A binder at this site had to cover a largely greasy, helical surface while accommodating the charged and polar side chains scattered along it. The target was a non-specific serine/threonine protein kinase from Selaginella moellendorffii, possibly a single domain of it.

Target sequence: MDVVRVFTYPELHTATKAFSKKIASGGFGTVFEGILSDGSKVPVKRLETFSSQGYKQFKAEVGAIRSIHHKNLVRLKGFCSQESHHFLVYEYVPNGLLDKWIYKPLEELNWDTRFRIVEEIAQGIRYLHEECSTRVLHLDIKPQNILLDENFGVKIADFGLSRMVEQGDLSDVMTMIRGTPGHMR

Starting minibinder: DSIDKLLDIFRKLLNKNPEVAKNFLKLFEFLIKNSDDDSEEAKELKKHIEKFEKIVKERIKRR

A model of the two together, with the target as the first chain:
């Protein structure tokens, strides 16, 4: 079982070069490119507002990652929650979002790869519906939520939304956030 | 073989969560249909997509 790391704000500020390079943005946050001190590349998601929706997103994703582990789901490497700063740090997925690949010709993305992508998406969805505790239920399956690794393997993102908050898991998520190393599960 | 496994996953998903099954099918169609390939493999996959579409339409219409 991998340990979810707690990052400090100065650490992430340094890693992202003052949040200088945006690689994505959405309704609940902005994703920046980060390079940790060991040279590893990580996407760093900052919640755009300290709003109930932004905080719900943070808690839902942290809560969801605690209960799930699958090769076709993006892995949370850690988080930062210091004062008004809320960040999620994910594994780097080098070929990016499926939506930039979906119109490519067969010479760049052949049939075998396209079919394997479909199979791996199905496996990730099956895991979330059959092997998880049902707390992670609101999926928006679209090309913008599918990442591709170096072998064009699927990593589904954005799977921890809203359901956790609506079911009143707020205290569990707050405990996990404040319960720092040794209490993360 | 691989298509049979995918069909089984889809049927189970359709029973548990029709909305996610519908969205998955849309993505499947989009990924396969937006290639310009008319190969034998592509034609066979498109036939399976049509079968999936029919199953989803019948399941949703019964609501």
């Amino acid at each position: 079982m991998d340990v979810v790391r707690v990052f400090t704000y100065p650490e992430l500020h340094t890693a992202t070069k003052a949040f200088s390079k945006k690689i994505a943005s959405g309704g609940f946050g902005t994703v920046f490119e980060g390079i940790l001190s060991d040279g590893s590349k990580v996407p760093v998601k900052r919640l755009e507002t300290f709003s109930s929706q932004g905080y719900k997103q943070f808690k839902a994703e942290v809560g969801a990652i605690r209960s799930i582990h699958h090769k076709n789901l993006v892995r949370l490497k850690g988080f930062c929650s210091q004062e008004s700063h809320h960040f999620l740090v994910y594994e780097y997925v080098p070929n990016g979002l499926l939506d930039k690949w979906i119109y490519k010709p067969l010479e760049e993305l052949n049939w075998d790869t396209r079919f394997r992508i479909v199979e791996e998406i199905a496996q990730g969805i099956r895991y979330l519906h059959e092997e998880c505790s049902t707390r992670v239920l609101h999926l928006d399956i679209k090309p913008q939520n599918i990442l591709l690794d170096e072998n064009f393997g699927v990593k589904i993102a954005d799977f921890g939304l809203s359901r956790m908050v609506e079911q009143g898991d707020l205290s569990d998520v707050m405990t996990m956030i404040r319960g720092t190393p040794g209490h993360m599960r | 073989d691989s298509i049979d496994k995918l069909l089984d996953i889809f049927r189970k998903l359709l029973n548990k969560n029709p909305e996610v099954a519908k969205n998955f099918l849309k993505l499947f169609e989009f990924l396969i249909k937006n290639s310009d390939d008319d190969s034998e493999e592509a034609k066979e996959l498109k036939k399976h997509i049509e079968k999936f579409e029919k199953i989803v339409k019948e399941r949703i219409k019964r609501r």

The 63-residue binder, which served as the first working design, met the target with three helices and their connecting loops. Every structure here was predicted, and every outcome was inferred from those predictions, not measured.

## Position 42

With glutamine in place of Ala42, the first mutant ranked about the same and was not kept. Both side chains rested against target Trp111 from helix 3, suggesting room for a longer residue but no reward.

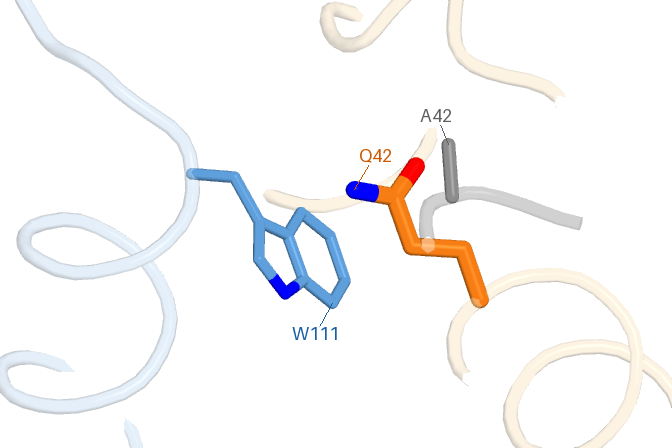
Glutamine in place of Ala42 is shown beside target Trp111, with the old side chain gray, the new one orange and the target residue blue. Each close-up shows one of several predicted models, with close polar atoms joined by dashes; some don't hold up in repeat predictions, and the text doesn't count them.

## Positions 3, 35 and 42

Aspartate in place of both Ile3 and Ser35, with leucine in place of Ala42, gave a poorer predicted binder. Ile3 had covered target Phe115, Ser35 had met target Leu106 and Trp111, and Ala42 had shared that tryptophan. The mutant could not be placed reliably. Charges beside these nonpolar groups may have been costly, though no mutation was isolated.

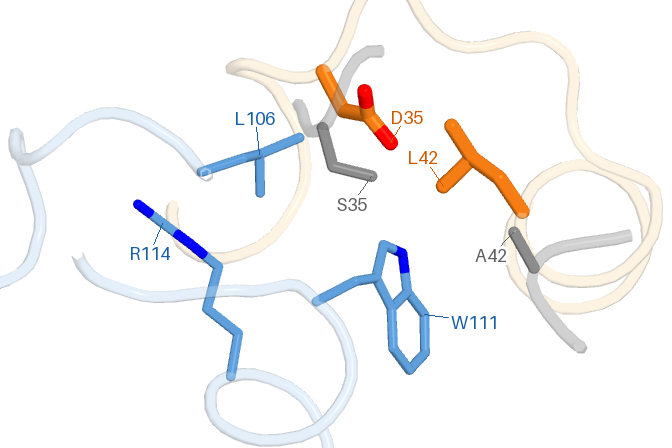
Aspartate in place of Ser35 and leucine in place of Ala42 appear with target Leu106, Trp111 and Arg114.

## Position 6

Phenylalanine in place of Leu6 ranked worse. The leucine had reached from helix 1 to target Phe115 and Val118, whereas the mutant's placement was uncertain. A rigid ring probably fitted this space less well, despite being hydrophobic too.

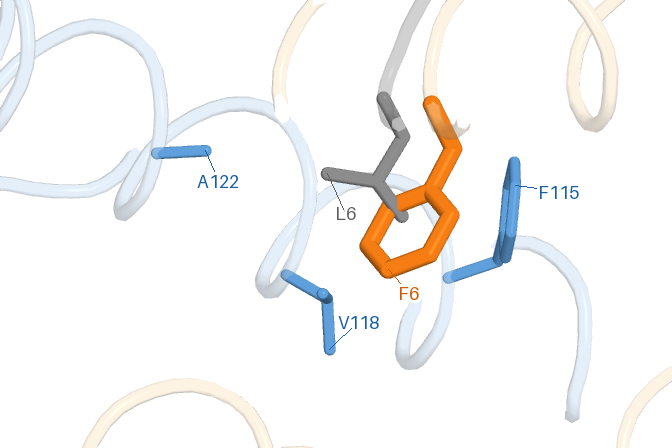
Phenylalanine in place of Leu6 is drawn with target Phe115, Val118 and Ala122.

## Position 27

With isoleucine in place of Leu27, the modelled interface improved greatly, and this became the working design. The helix 2 side chain kept target Pro143 but traded Leu98 for Ile141 and Lys142, while binder Val20 gained target Leu139. Isoleucine is the same size as leucine but branches nearer the backbone, a shape that apparently suited this target loop.

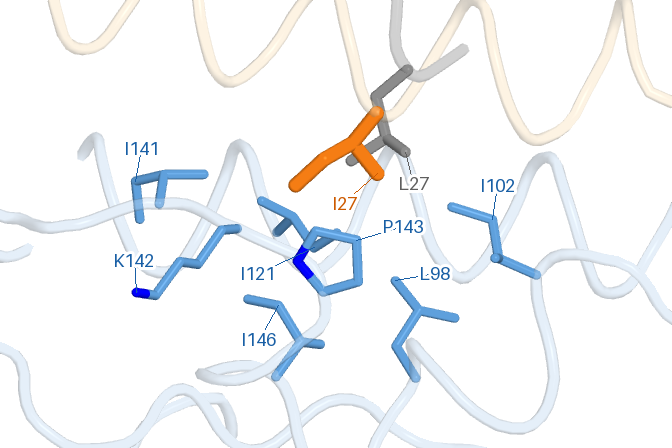
Isoleucine in place of Leu27 is shown among target residues including Leu98, Ile141, Lys142 and Pro143.

## Positions 12, 34 and 41

Methionine in place of Lys12, leucine in place of Asn34 and tryptophan in place of Glu41 together ranked far worse. Met12 reached target Arg126 and His129, while Leu34 lost the asparagine's glancing contacts. Position 41 moved from target Trp111 to Phe115 and shed a negative charge near target Asp112. Several of these changes looked helpful, so the contacts did not explain the decline.

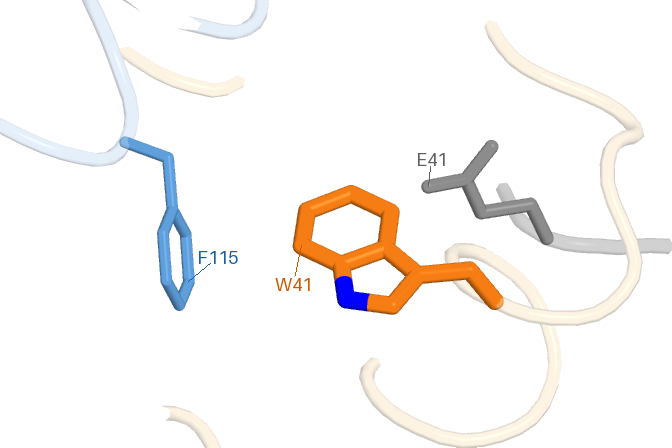
Tryptophan in place of Glu41 appears beside target Phe115, with the old binder laid onto the new pose.

## Positions 28 and 40

Isoleucine in place of Phe28, paired with lysine in place of Glu40, made a better predicted binder, and both were carried forward. Position 28 kept target Val118 but left Phe115, and binder Leu31 gained contact with that valine. Binder Asp37 and Glu41 loosened their hold around target Trp111. Position 40 made no lasting contact before or after, so either repacking or a longer-range charge effect could have been responsible.

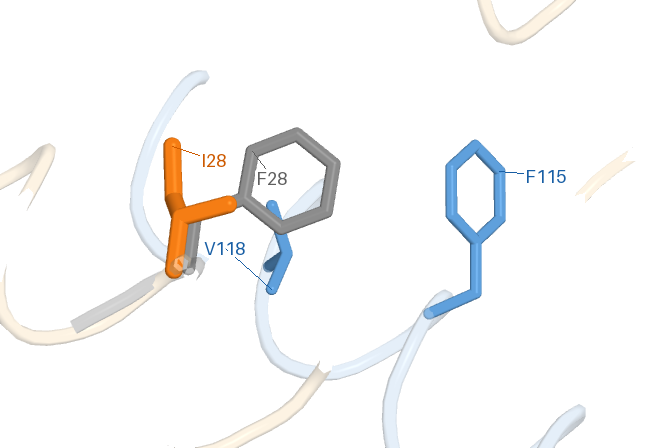
Isoleucine in place of Phe28 is drawn with target Phe115 and Val118.

## Positions 6 and 37

With tyrosine in place of Leu6 and isoleucine in place of Asp37, the modelled interface deteriorated sharply. Tyr6 still met target Val118, and Ile37 added target Leu106. However, binder Asn17 lost its hydrogen bond to target His129, and binder Leu31 and Leu45 lost packing. A ring at position 6 again seemed a poor fit, although Ile37 may have contributed.

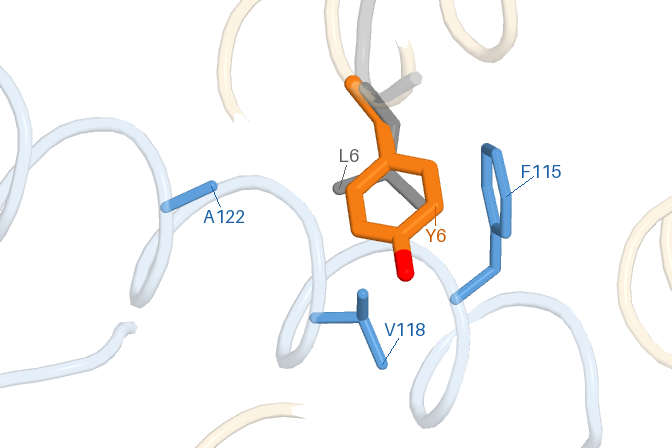
Tyrosine in place of Leu6 is shown with target Phe115, Val118 and Ala122.

## Position 2

Alanine in place of Ser2 left the ranking essentially unchanged and was not adopted. Contact with target Phe115 survived, while the hydrogen bond to target Glu119 disappeared. That bond was evidently worth little, perhaps because water could substitute.

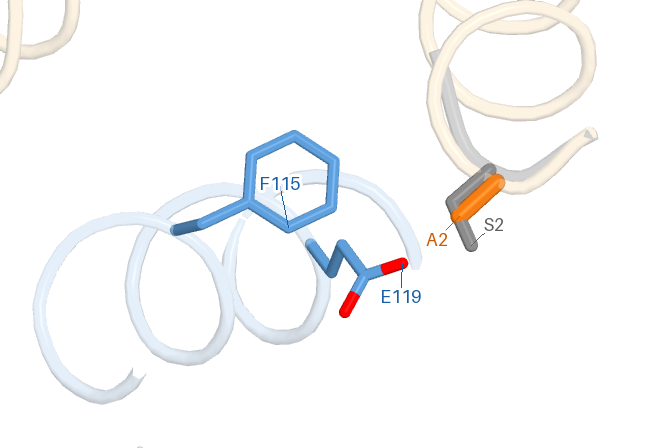
Alanine in place of Ser2 appears with target Phe115 and Glu119.

## Positions 12, 24 and 32

Glutamate in place of Lys12, alanine in place of Phe24 and serine in place of Ile32 produced a far poorer predicted binder. No dependable pose emerged. Phe24 had spanned target Val118, Ile121, Ala122 and Ile125, and Ile32 had covered target Trp111 and Val118. Losing that nonpolar bulk was a likely cause, possibly compounded by repulsion between Glu12 and target Glu130.

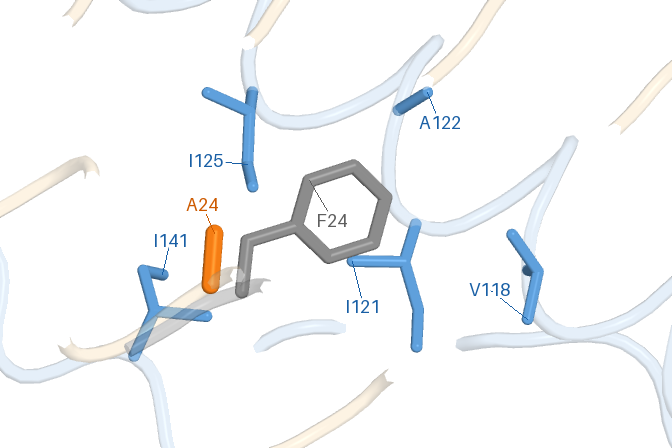
Alanine in place of Phe24 is drawn with target Val118, Ile121, Ala122, Ile125 and Ile141.

## Position 28

Tryptophan in place of Ile28 ranked about level with the working design, so isoleucine stayed. Both touched target Val118. This tolerance of a large ring argued against crediting the earlier gain simply to a smaller residue here.

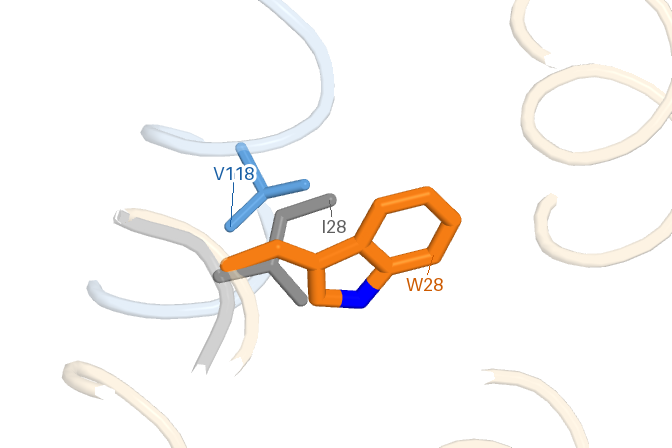
Tryptophan in place of Ile28 is shown beside target Val118.

## Positions 12 and 13

Arginine in place of both Lys12 and Leu13 ranked far worse. Leu13 had lain against target Ile125 and His129, but Arg13 instead met target Arg126. Arg12 found no stable partner, and binder Asn17 lost its hydrogen bond to target His129. Exchanging nonpolar packing for neighbouring positive charges plausibly did the damage.

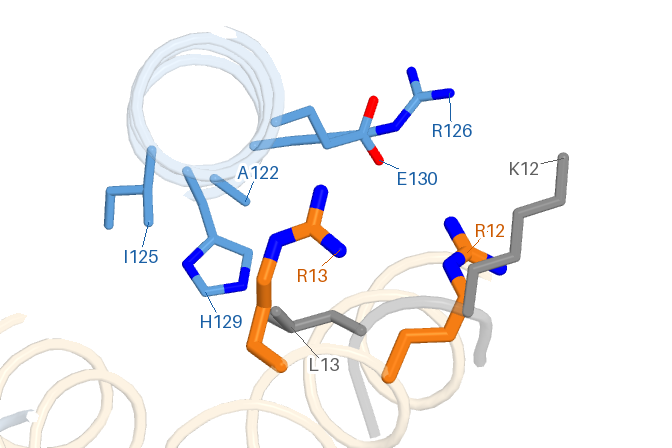
Arginine in place of both Lys12 and Leu13 appears with target Ala122, Ile125, Arg126, His129 and Glu130.

## Positions 24, 31 and 39

With aspartate in place of Phe24, alanine in place of Leu31 and asparagine in place of Ser39, the modelled interface deteriorated severely. The mutant had no trustworthy placement. Leu31 had contacted target Ile102, Ile117 and Val118, whereas Ser39 had lacked a regular partner. Trimming the leucine while offering a charge to Phe24's hydrophobic patch probably undermined the central packing.

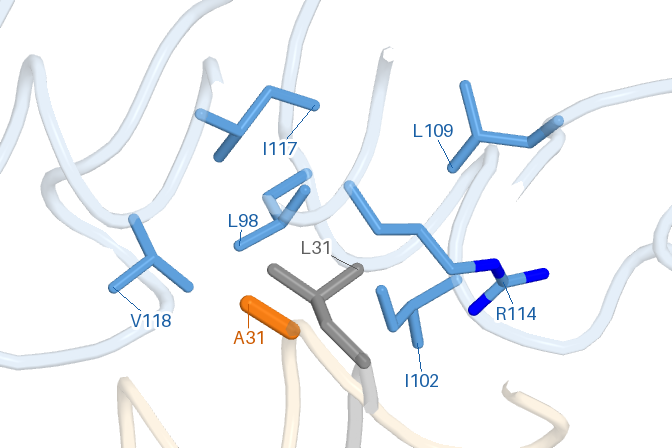
Alanine in place of Leu31 is shown among target residues including Ile102, Arg114, Ile117 and Val118.

## Positions 2, 30 and 41

Alanine in place of Ser2, with glutamine in place of both Phe30 and Glu41, ranked better and became the working design. Ala2 again gave up the bond to target Glu119, and Gln30 retained target Ile102 and Tyr103. Gln41 hydrogen-bonded to target Trp111, which the glutamate had only grazed, and leaned on target Phe115. Binder Ser39 also gained a hydrogen bond to that tryptophan. Since Ala2 alone had been neutral, one or both glutamines probably supplied the benefit.

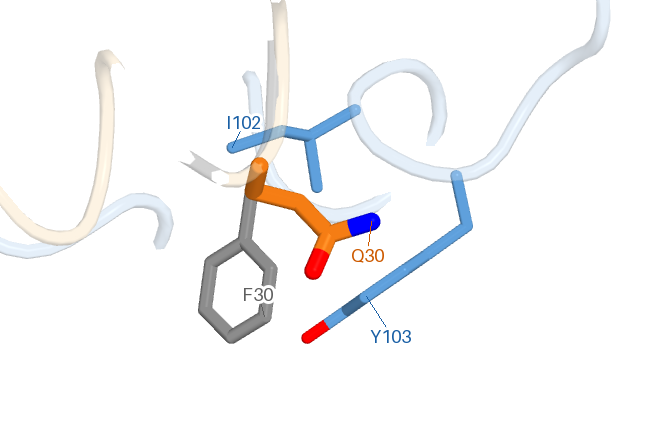
Glutamine in place of Phe30 is drawn with target Ile102 and Tyr103.

## Positions 32 and 34

Valine in place of Ile32 and alanine in place of Asn34 gave a comparable predicted binder, and neither was kept. Val32 still reached target Trp111, and position 34 only brushed the target in either form, so the trimming seemed to remove little of value.

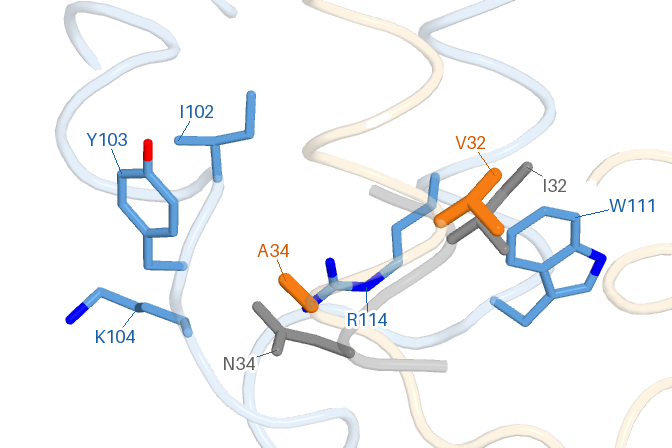
Valine in place of Ile32 and alanine in place of Asn34 appear with target Ile102, Tyr103, Lys104, Trp111 and Arg114.

## Positions 31 and 35

The mutant with serine in place of Leu31 and phenylalanine in place of Ser35 ranked far worse. Ser31 kept target Ile102 and the backbone hydrogen bond to target Arg114, but no longer packed against that arginine. Position 35 shifted from target Trp111 to Leu106 and Arg114, and binder Ser39 lost its hold on the tryptophan. Either the missing leucine or a crowded loop could explain the drop.

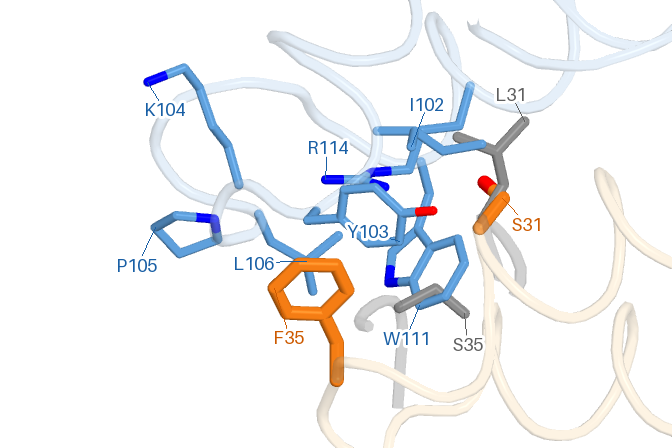
Serine in place of Leu31 and phenylalanine in place of Ser35 are shown with target residues including Ile102, Leu106, Trp111 and Arg114.

## Positions 9, 23 and 34

Glutamine in place of Ile9, glycine in place of Asn23 and alanine in place of Asn34 made little difference to the ranking and were set aside. Position 9 eased away from target Ala122 and Arg126, position 23 eased away from target Ile141, and position 34 remained peripheral. New contacts elsewhere, including binder Ile27 against target Ile121, may have compensated.

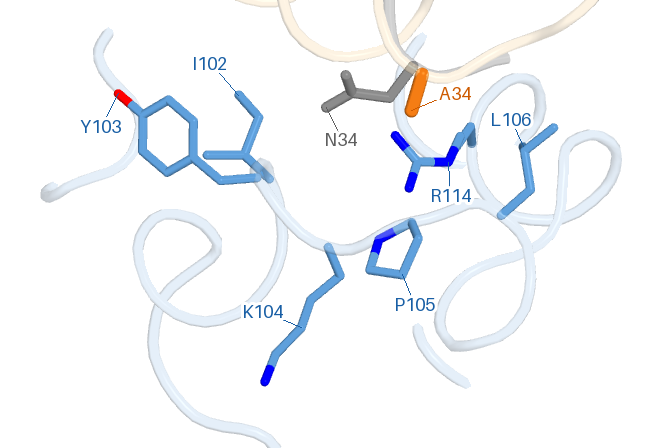
Alanine in place of Asn34 is drawn with target residues including Lys104, Leu106 and Arg114.

## What the target wanted

The best design overall had this sequence: DAIDKLLDIFRKLLNKNPEVAKNFLKIIEQLIKNSDDDSKQAKELKKHIEKFEKIVKERIKRR

It carried Ala2, Ile27, Ile28, Gln30, Lys40 and Gln41, and ranked far better than the start, with a confidently predicted interface.

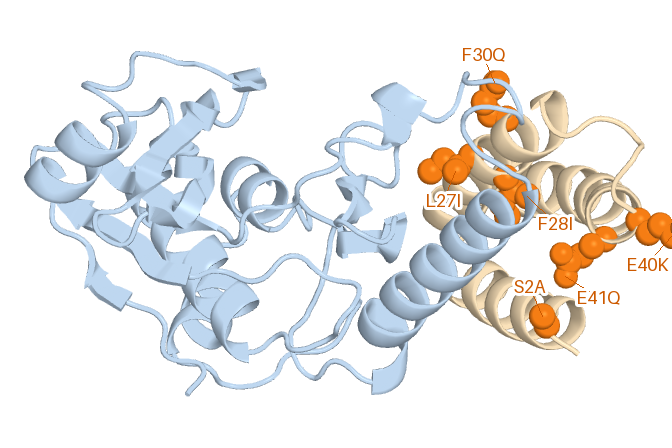
The final complex shows the target in pale blue and the binder in pale orange, with side chains that differ from the start as orange spheres.

The predictions favored a nonpolar face on binder helix 2: Phe24 against the target helix from Val118 to Ile125, Ile27 against target Ile141 to Pro143, and Leu31 by target Ile102 and Arg114. Leu6 and Leu13 supported it from helix 1. Only Ile27 was isolated as a gain, and the case for Leu13, Phe24 and Leu31 rested on combined mutations.

Toward the edge, the predictions favored neutral polar side chains, with binder Ser35, Ser39 and Gln41 around target Trp111 and binder Gln30 by target Tyr103. Binder positions 2, 9, 23, 28, 32, 34 and 42 each tolerated some change. The predictions disfavored aromatic rings at position 6 and, less certainly, charge at 3 or 13, small or polar residues at 24 or 31, and bulk or charge at 35.